# Changes to a nanobody against antibiotic biosynthesis monooxygenase

The target was a bacterial antibiotic biosynthesis monooxygenase: MAELKIVASIVAKDNAGSEILSALHNVADNSRQEMGCISYVVHQDVSDPLRFTILEIWKSQEAIDTHNNSPHFDAFKKAIDGKIDALEINILKEIY

The starting nanobody, numbered sequentially rather than by an antibody scheme, was: EVQLVESGGGLVQPGGSLRLSCAASGFFFQLYDMSWVRQAPGKGLEWIGRISLSGNTNYNPSLQSLVTISRDNSKNTLYLQMNSLRAEDTATYYCARVKDSSTGTLDYWGQGTTVTVSS

A model of the two together, with the target as the first chain:
Amino acid sequence: MAELKIVASIVAKDNAGSEILSALHNVADNSRQEMGCISYVVHQDVSDPLRFTILEIWKSQEAIDTHNNSPHFDAFKKAIDGKIDALEINILKEIY
Amino acid sequence: EVQLVESGGGLVQPGGSLRLSCAASGFFFQLYDMSWVRQAPGKGLEWIGRISLSGNTNYNPSLQSLVTISRDNSKNTLYLQMNSLRAEDTATYYCARVKDSSTGTLDYWGQGTTVTVSS
Repeated sequence: MAELKIVASIVAKDNAGSEILSALHNVADNSRQEMGCISYVVHQDVSDPLRFTILEIWKSQEAIDTHNNSPHFDAFKKAIDGKIDALEINILKEIY
Repeated sequence: EVQLVESGGGLVQPGGSLRLSCAASGFFFQLYDMSWVRQAPGKGLEWIGRISLSGNTNYNPSLQSLVTISRDNSKNTLYLQMNSLRAEDTATYYCARVKDSSTGTLDYWGQGTTVTVSS
């Protein structure tokens, strides 16, 4: 049972930065309460204020699956719908 | 606009195999669980199964030996592999997006692709 890391990148639409930031605060606060969450930290790009990166550490794939089925993840998806230009999520295992 | 387009249906002999595809567009496919549902002629909707955004699957117990659901997030495509097909598997097959992972609610459906299992 190896820890898994997630790097999620989100680019908000020009007029939606504050809404996306608020949605990120809400999902992060709830995600940190999950038993399987080791770390969940929201970052803003230093050069692009509309670009956010979330660095996450989860205990297992099962922990990620529980998170993905949660009401706060559903709420996050609804909150960002129509308000982002780009999204990328990478699930990673540490190899060195 | 959300679009789901099924393909791969057709006529197949009993005992045969078929793979259906569902091309998704207009939303970030990688964020959503997806489902397959079928409707045999003159019958109601029958849920086949669901695949999570990370690839984990849950199936209707009565169908799980016949079907495999997979997804390719890089191609925005959902798949349904069906094996050992029987006449009773004749149906229109729909893909659908799971709006709420916690409730399993489906919000967008394709128009369906028809599979006929017949000698």

All structures and binding effects described here were computed, not measured.

Round 1. With the binder's Leu53 to Gly and Ser101 to Gln, predicted affinity declined sharply. Leu53 in CDR2 had rested against target Asn68 and Phe73, while Ser101 in CDR3 had touched target Asn69 and hydrogen-bonded through its backbone to Asp74. The variant could not be placed reliably, so lost packing and added bulk both remained possible causes.

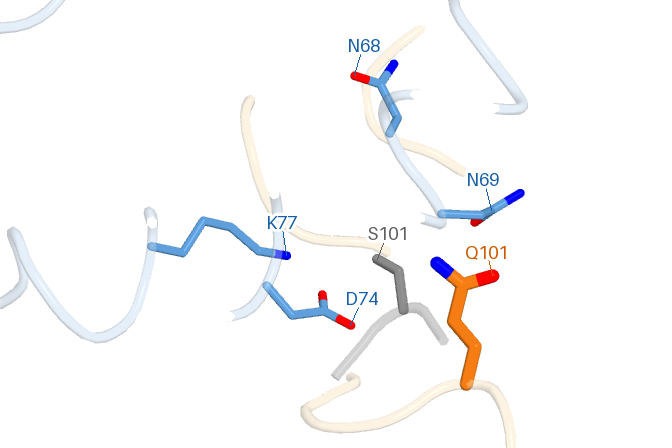
Ser101 to Gln, overlaid on the earlier pose, with the old side chain gray, the new one orange, and target Asn68, Asn69, Asp74 and Lys77 blue. Dashes in these pictures mark polar contacts in a single prediction; a bond that most other predictions lack is treated as absent in the text.

Round 2. With Asp100 to Ile present, the binder's modelled hold loosened greatly. This CDR3 aspartate had sat near the like charge of target Asp74, but had also formed a salt bridge with Lys78. No dependable pose emerged, and a hydrophobic branch probably suited these charged surroundings poorly.

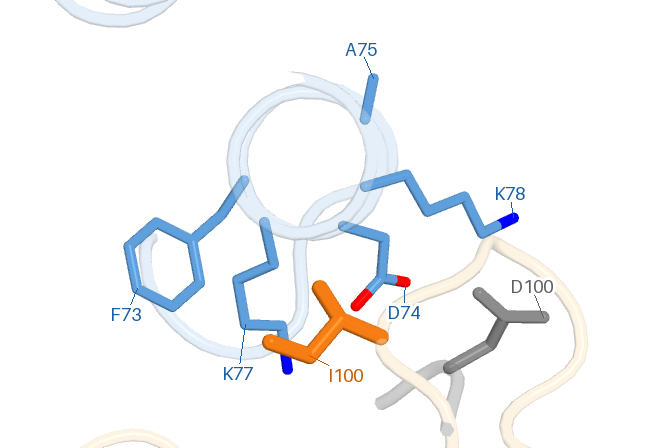
Asp100 to Ile, overlaid on the earlier pose near target Phe73, Asp74, Lys77 and Lys78.

Round 3. The variant carrying Leu31 to Asp and Tyr32 to Arg was predicted to lose much of its affinity. In CDR1, Leu31 had contacted target Leu87 and made a backbone hydrogen bond to Lys77, against which the binder's Tyr32 also lay. Two new charges may have spoiled that packing, though the pose was too uncertain to tell.

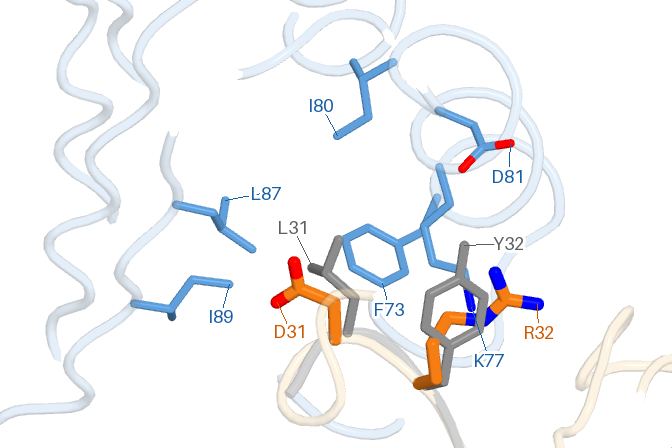
Leu31 to Asp and Tyr32 to Arg, overlaid on the earlier pose near target Phe73, Lys77, Asp81 and Leu87.

Round 4. Under Leu53 to Met and Ser54 to Thr, predicted binding improved, and this variant replaced the starting design as the current lead. Met53 kept the packing against target Asn68 and Phe73, and Thr54 kept the hydrogen bond to target Asp65 while losing the one to Gln61. The binder's Gln30 gained a bond to the backbone of target Ile89. Flexible methionine may have let the binder settle better, but neither change was tested alone.

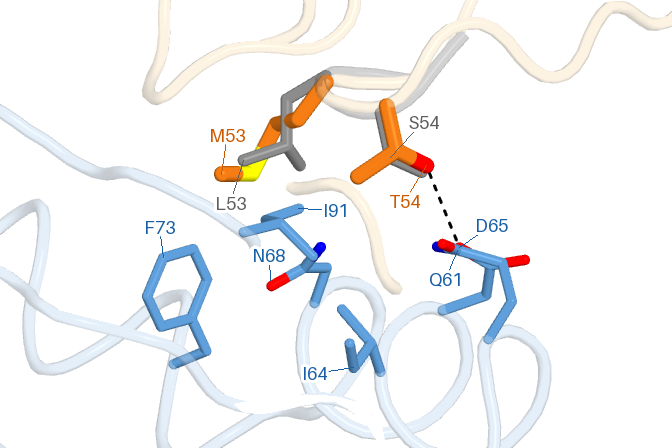
Leu53 to Met and Ser54 to Thr, beside target Gln61, Asp65, Asn68 and Phe73.

Round 5. Following Asp100 to Ser, computed affinity fell far below that of the current lead. Serine traded an apparent repulsion from target Asp74 for a hydrogen bond to it, and the salt bridge to Lys78 was already absent from the current lead. The contacts did not explain this loss.

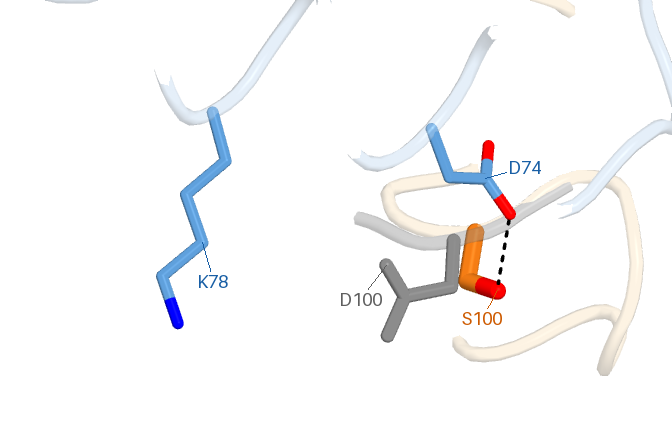
Asp100 to Ser, beside target Asp74 and Lys78.

Round 6. The binder with Ser102 to Tyr was expected to bind less avidly than the current lead. Ser102 in CDR3 had held target Asp74 through both backbone and side chain. Tyrosine kept the backbone bond and leaned on target Pro71, while the binder's Asp100 gained contact with Asp74. The added packing apparently did not repay the lost hydroxyl bond.

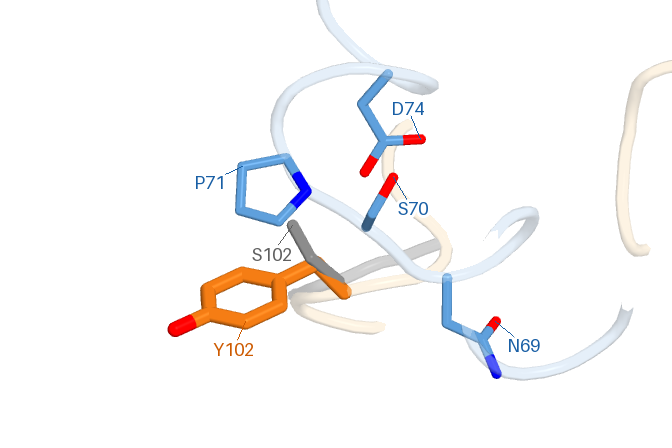
Ser102 to Tyr, beside target Asn69, Ser70, Pro71 and Asp74.

Round 7. For the Phe28 to Leu variant, predicted affinity declined. The CDR1 ring had covered target Ile84, Ala86 and Leu87, where a loop runs into a strand, whereas leucine reached Ile80 and Ile84. The hydrogen bonds from Gln30 to target Ile89 and from Thr54 to target Asp65 also disappeared, suggesting that the ring helped seat the whole binder.

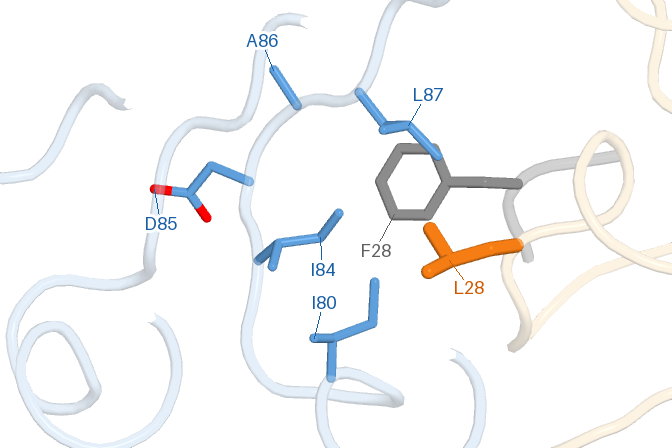
Phe28 to Leu, beside target Ile80, Ile84, Ala86 and Leu87.

Round 8. Once Asp100 to Arg and Ser101 to Arg were present, the predicted hold loosened severely. Positive charge might have seemed a good match for target Asp74, which lay near both original residues, yet no reliable complex was found. Two long side chains may have crowded the loop where it met target Asn69 and Asp74.

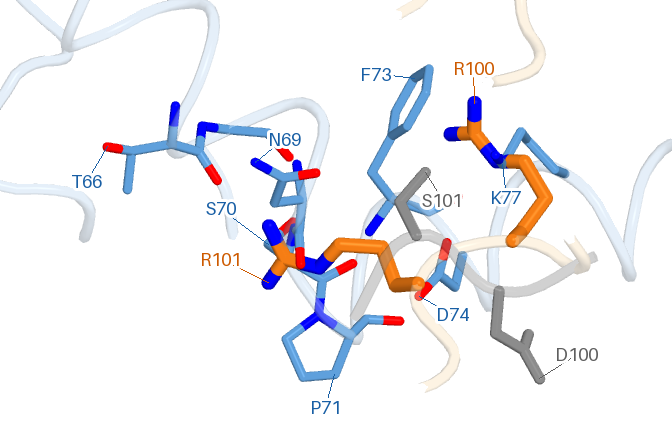
Asp100 to Arg and Ser101 to Arg, overlaid on the earlier pose near target Asn69, Pro71, Asp74 and Lys77.

Round 9. The Ser102 to Lys variant lost a great deal of predicted affinity. Both of the serine's hydrogen bonds to target Asp74 vanished, as did the backbone bond from neighbouring Ser101, and lysine found no lasting partner. As with tyrosine, a longer side chain seemed unable to reproduce serine's close fit, even with a complementary charge.

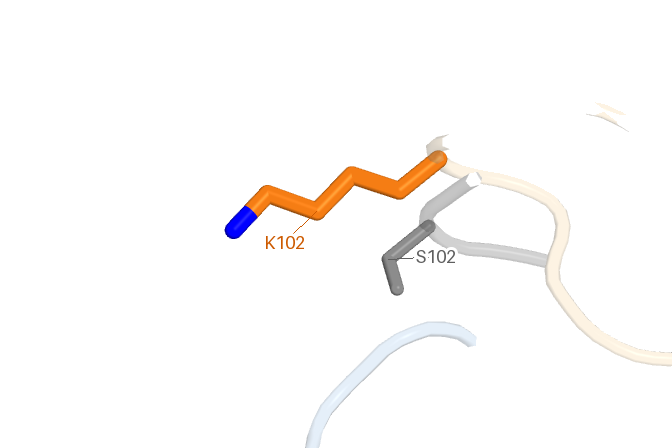
Ser102 to Lys, with the old binder overlaid on the new pose and no target residue drawn.

Round 10. Under Tyr32 to Glu, modelled binding was badly impaired. Tyrosine had only grazed target Lys77 in the current lead, and glutamate made a salt bridge to it. However, the binder's Asp100 moved away from target Asp74, and Ser101 lost its backbone bond there, also exchanging its packing against target Asn69 for a hydrogen bond. The new ion pair seems to have come at the expense of CDR3's position.

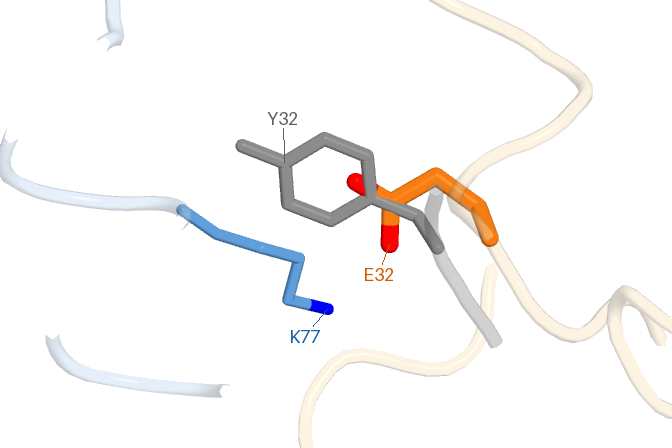
Tyr32 to Glu, beside target Lys77.

Round 11. After Phe28 to Lys and Asp100 to Gln, computed affinity decreased steeply relative to the current lead. The changes removed the ring covering target Ile84, Ala86 and Leu87 and the charge near Asp74. No trustworthy pose remained to inspect, but both positions had already been sensitive to single changes.

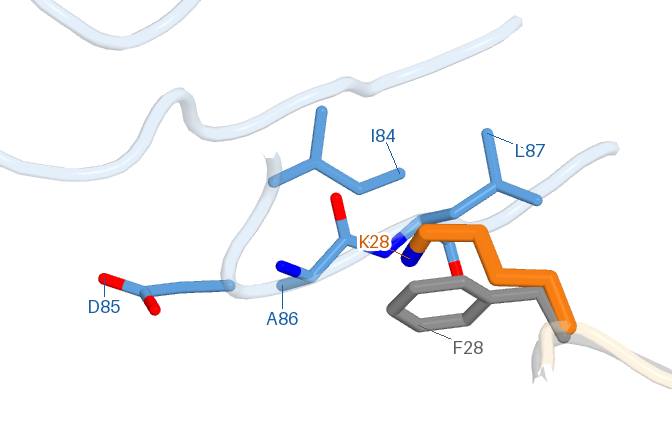
Phe28 to Lys, overlaid on the earlier pose near target Ile84, Asp85, Ala86 and Leu87.

Round 12. The binder with Tyr32 to Asp and Ser102 to His was expected to bind far less avidly than the current lead. Its placement was uncertain, so new contacts could not be assigned. Judging from earlier rounds, either an acid near target Lys77 or the loss of serine's hydroxyl bond to target Asp74 could have contributed.

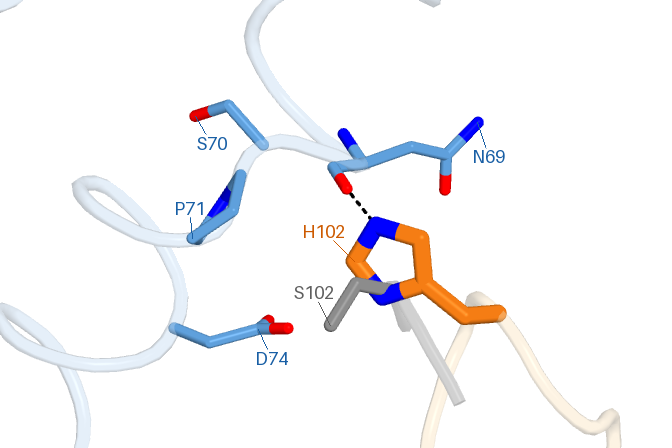
Ser102 to His, beside target Asn69, Ser70, Pro71 and Asp74.

Round 13. For the variant with Asn56 to Arg and Ser101 to Ala, predicted affinity improved, and it became the current lead. Where Asn56 in CDR2 had hydrogen-bonded to target Asp65, arginine lay against that residue and formed a salt bridge. Ala101 gave up contact with target Asn69 but kept the backbone bond to Asp74, and the binder's Ser102 settled against target Pro71. The salt bridge was a plausible source of the gain, although the two changes were not separated.

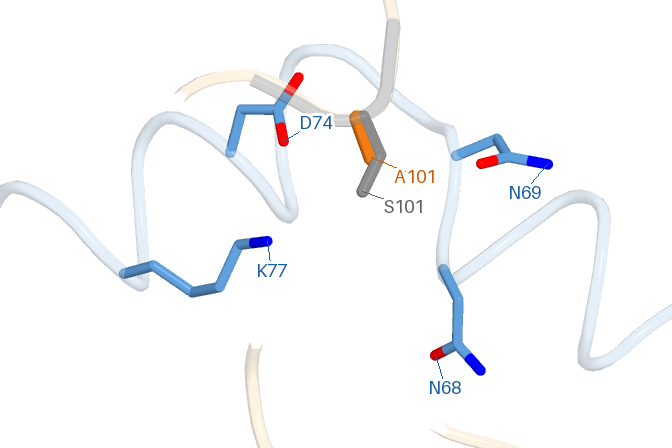
Ser101 to Ala, beside target Asn68, Asn69, Asp74 and Lys77.

Round 14. With Gln30 to Leu present, the modelled hold stayed about the same, and the change was not kept. The CDR1 glutamine had touched target Leu87 and hydrogen-bonded to its backbone. Leucine lost that bond but contacted both Leu87 and Ile89, so hydrophobic packing along the target strand apparently made up the difference.

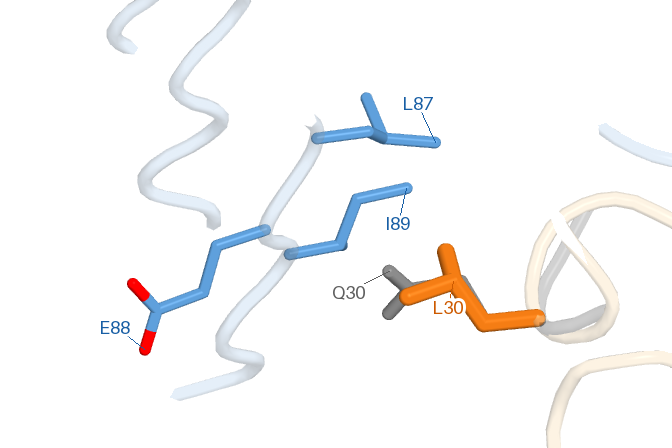
Gln30 to Leu, beside target Leu87, Glu88 and Ile89.

Round 15. The variant with Arg50 to Glu and Ala101 to Gly was predicted to lose affinity. Arg50 in CDR2 had brushed target Asn69, whereas glutamate made no stable contact, and Gly101 retained the backbone bond to target Asp74. The binder's Asp100 and Ser102 gained contacts with target Asp74 and Asn69, respectively, but Gln30 lost its bond to target Leu87. A more flexible loop or the reversed charge could have been responsible.

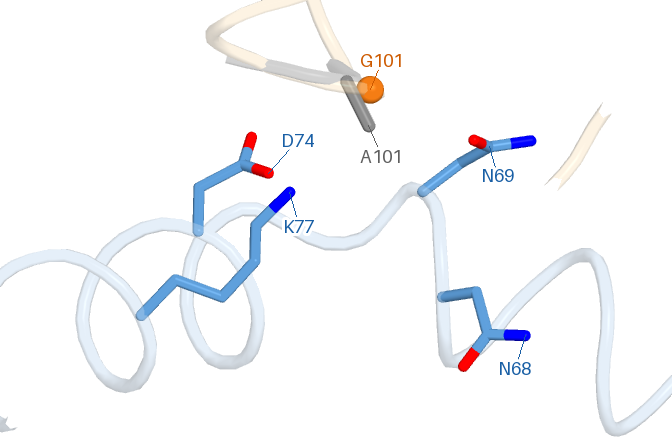
Ala101 to Gly, beside target Asn68, Asn69, Asp74 and Lys77.

Round 16. Under Ala101 to Lys, predicted binding was greatly impaired. Lysine lay against target Asn69 and hydrogen-bonded to it, but binder residues 101 and 102 both lost their backbone bonds to target Asp74, and Ser102 left target Pro71. The long side chain probably displaced the loop, consistent with the paired changes that had put glutamine or arginine here.

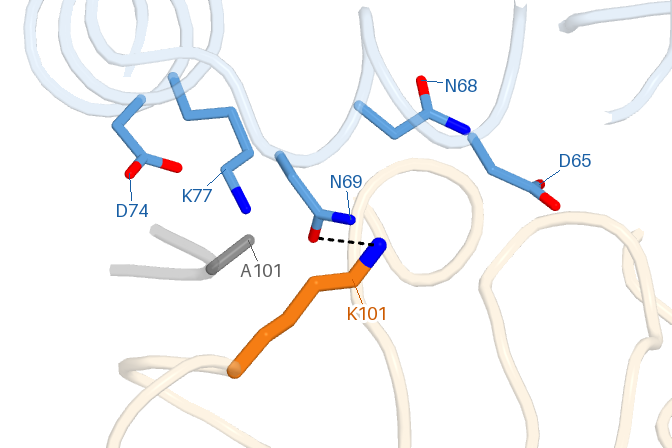
Ala101 to Lys, beside target Asp65, Asn68, Asn69, Asp74 and Lys77.

Round 17. Following Arg56 to Ala and Ala101 to Ser, computed affinity decreased against the current lead. Alanine at 56 lost both the packing and the salt bridge with target Asp65, while Ser101 regained contact with target Asn69 and kept its backbone bond to Asp74. This pointed toward the arginine's importance, though again both positions changed together.

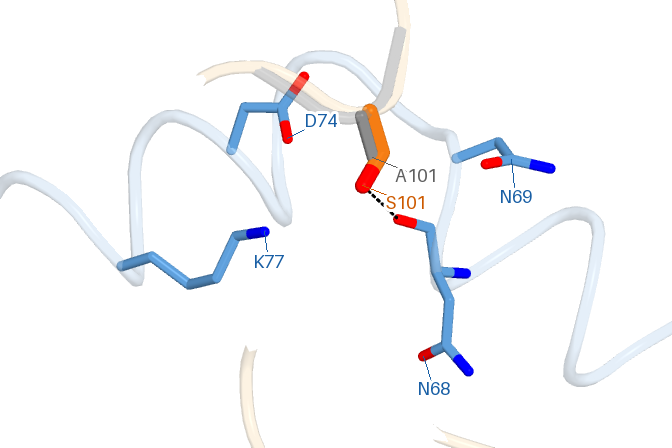
Ala101 to Ser, beside target Asn68, Asn69, Asp74 and Lys77.

Round 18. The binder with Lys99 to Val was expected to bind more avidly than the current lead, and it took that place. The CDR3 lysine had made only glancing contact with target Asp74, Lys77 and Lys78, and valine merely skimmed Asp74. With no new bond to account for it, the gain may have come from removing a positive charge near two target lysines, or from steadying the loop.

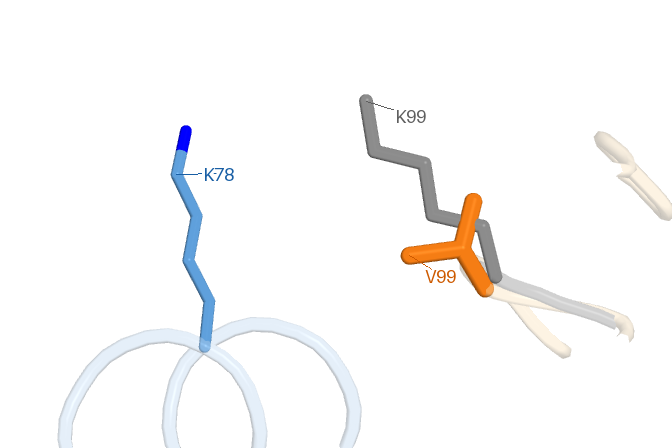
Lys99 to Val, beside target Lys78.

Round 19. For the Leu31 to Tyr variant, predicted affinity declined sharply. Leucine had nestled against target Lys77 and Leu87. Tyrosine kept the backbone bond to Lys77, stretched along target Leu87, Glu88 and Ile89, and hydrogen-bonded to the Ile89 backbone. Although the binder's Val99 also reached target Lys78, Met53 lost its packing against target Phe73 and Arg56 its packing against target Asp65. The larger ring may have tilted CDR2 away.

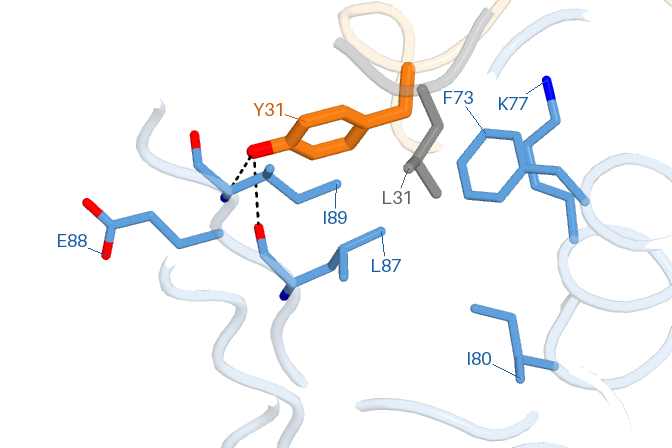
Leu31 to Tyr, beside target Phe73, Lys77, Leu87, Glu88 and Ile89.

The best design came from round 18 and carried Leu53 to Met, Ser54 to Thr, Asn56 to Arg, Lys99 to Val and Ser101 to Ala. It was predicted to bind far better than the starting nanobody, with a confidently modelled interface.

Its sequence was: EVQLVESGGGLVQPGGSLRLSCAASGFFFQLYDMSWVRQAPGKGLEWIGRISMTGRTNYNPSLQSLVTISRDNSKNTLYLQMNSLRAEDTATYYCARVVDASTGTLDYWGQGTTVTVSS

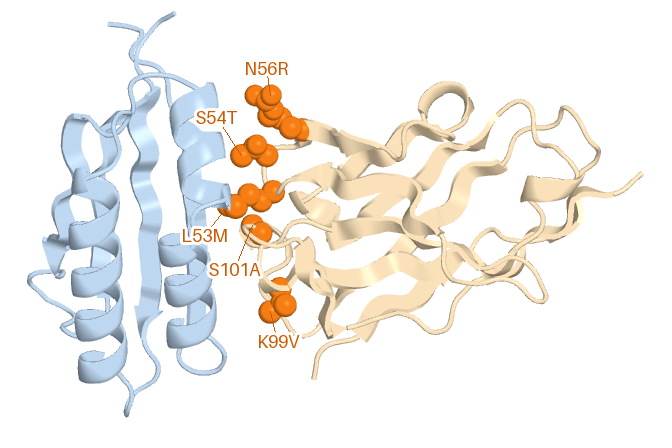
The whole final complex, with the target pale blue, the binder pale orange, and side chains that differ from the start as orange spheres.

The predictions favored a binder that kept all three loops seated at once. In CDR1, that meant an aromatic Phe28 over target Ile84, Ala86 and Leu87, a moderately sized hydrophobic Leu31 against target Lys77 and Leu87, and tyrosine rather than an acid at 32. Position 30 accepted either glutamine or leucine. In CDR2, the favored combination placed hydrophobic Met53 against target Asn68 and Phe73, the Thr54 hydroxyl and Arg56 charge on target Asp65, and Arg50 in a hydrogen bond with target Asn69.

In CDR3, the predictions favored small residues, Ala101 and Ser102, with both backbones and the serine hydroxyl bonding to target Asp74. They preferred valine to lysine at 99, and aspartate at 100 to every replacement tried, despite its like-charged neighbour on the target. They argued against long side chains at 101 or 102, and against gaining a local salt bridge or extra packing at the cost of contacts in another loop.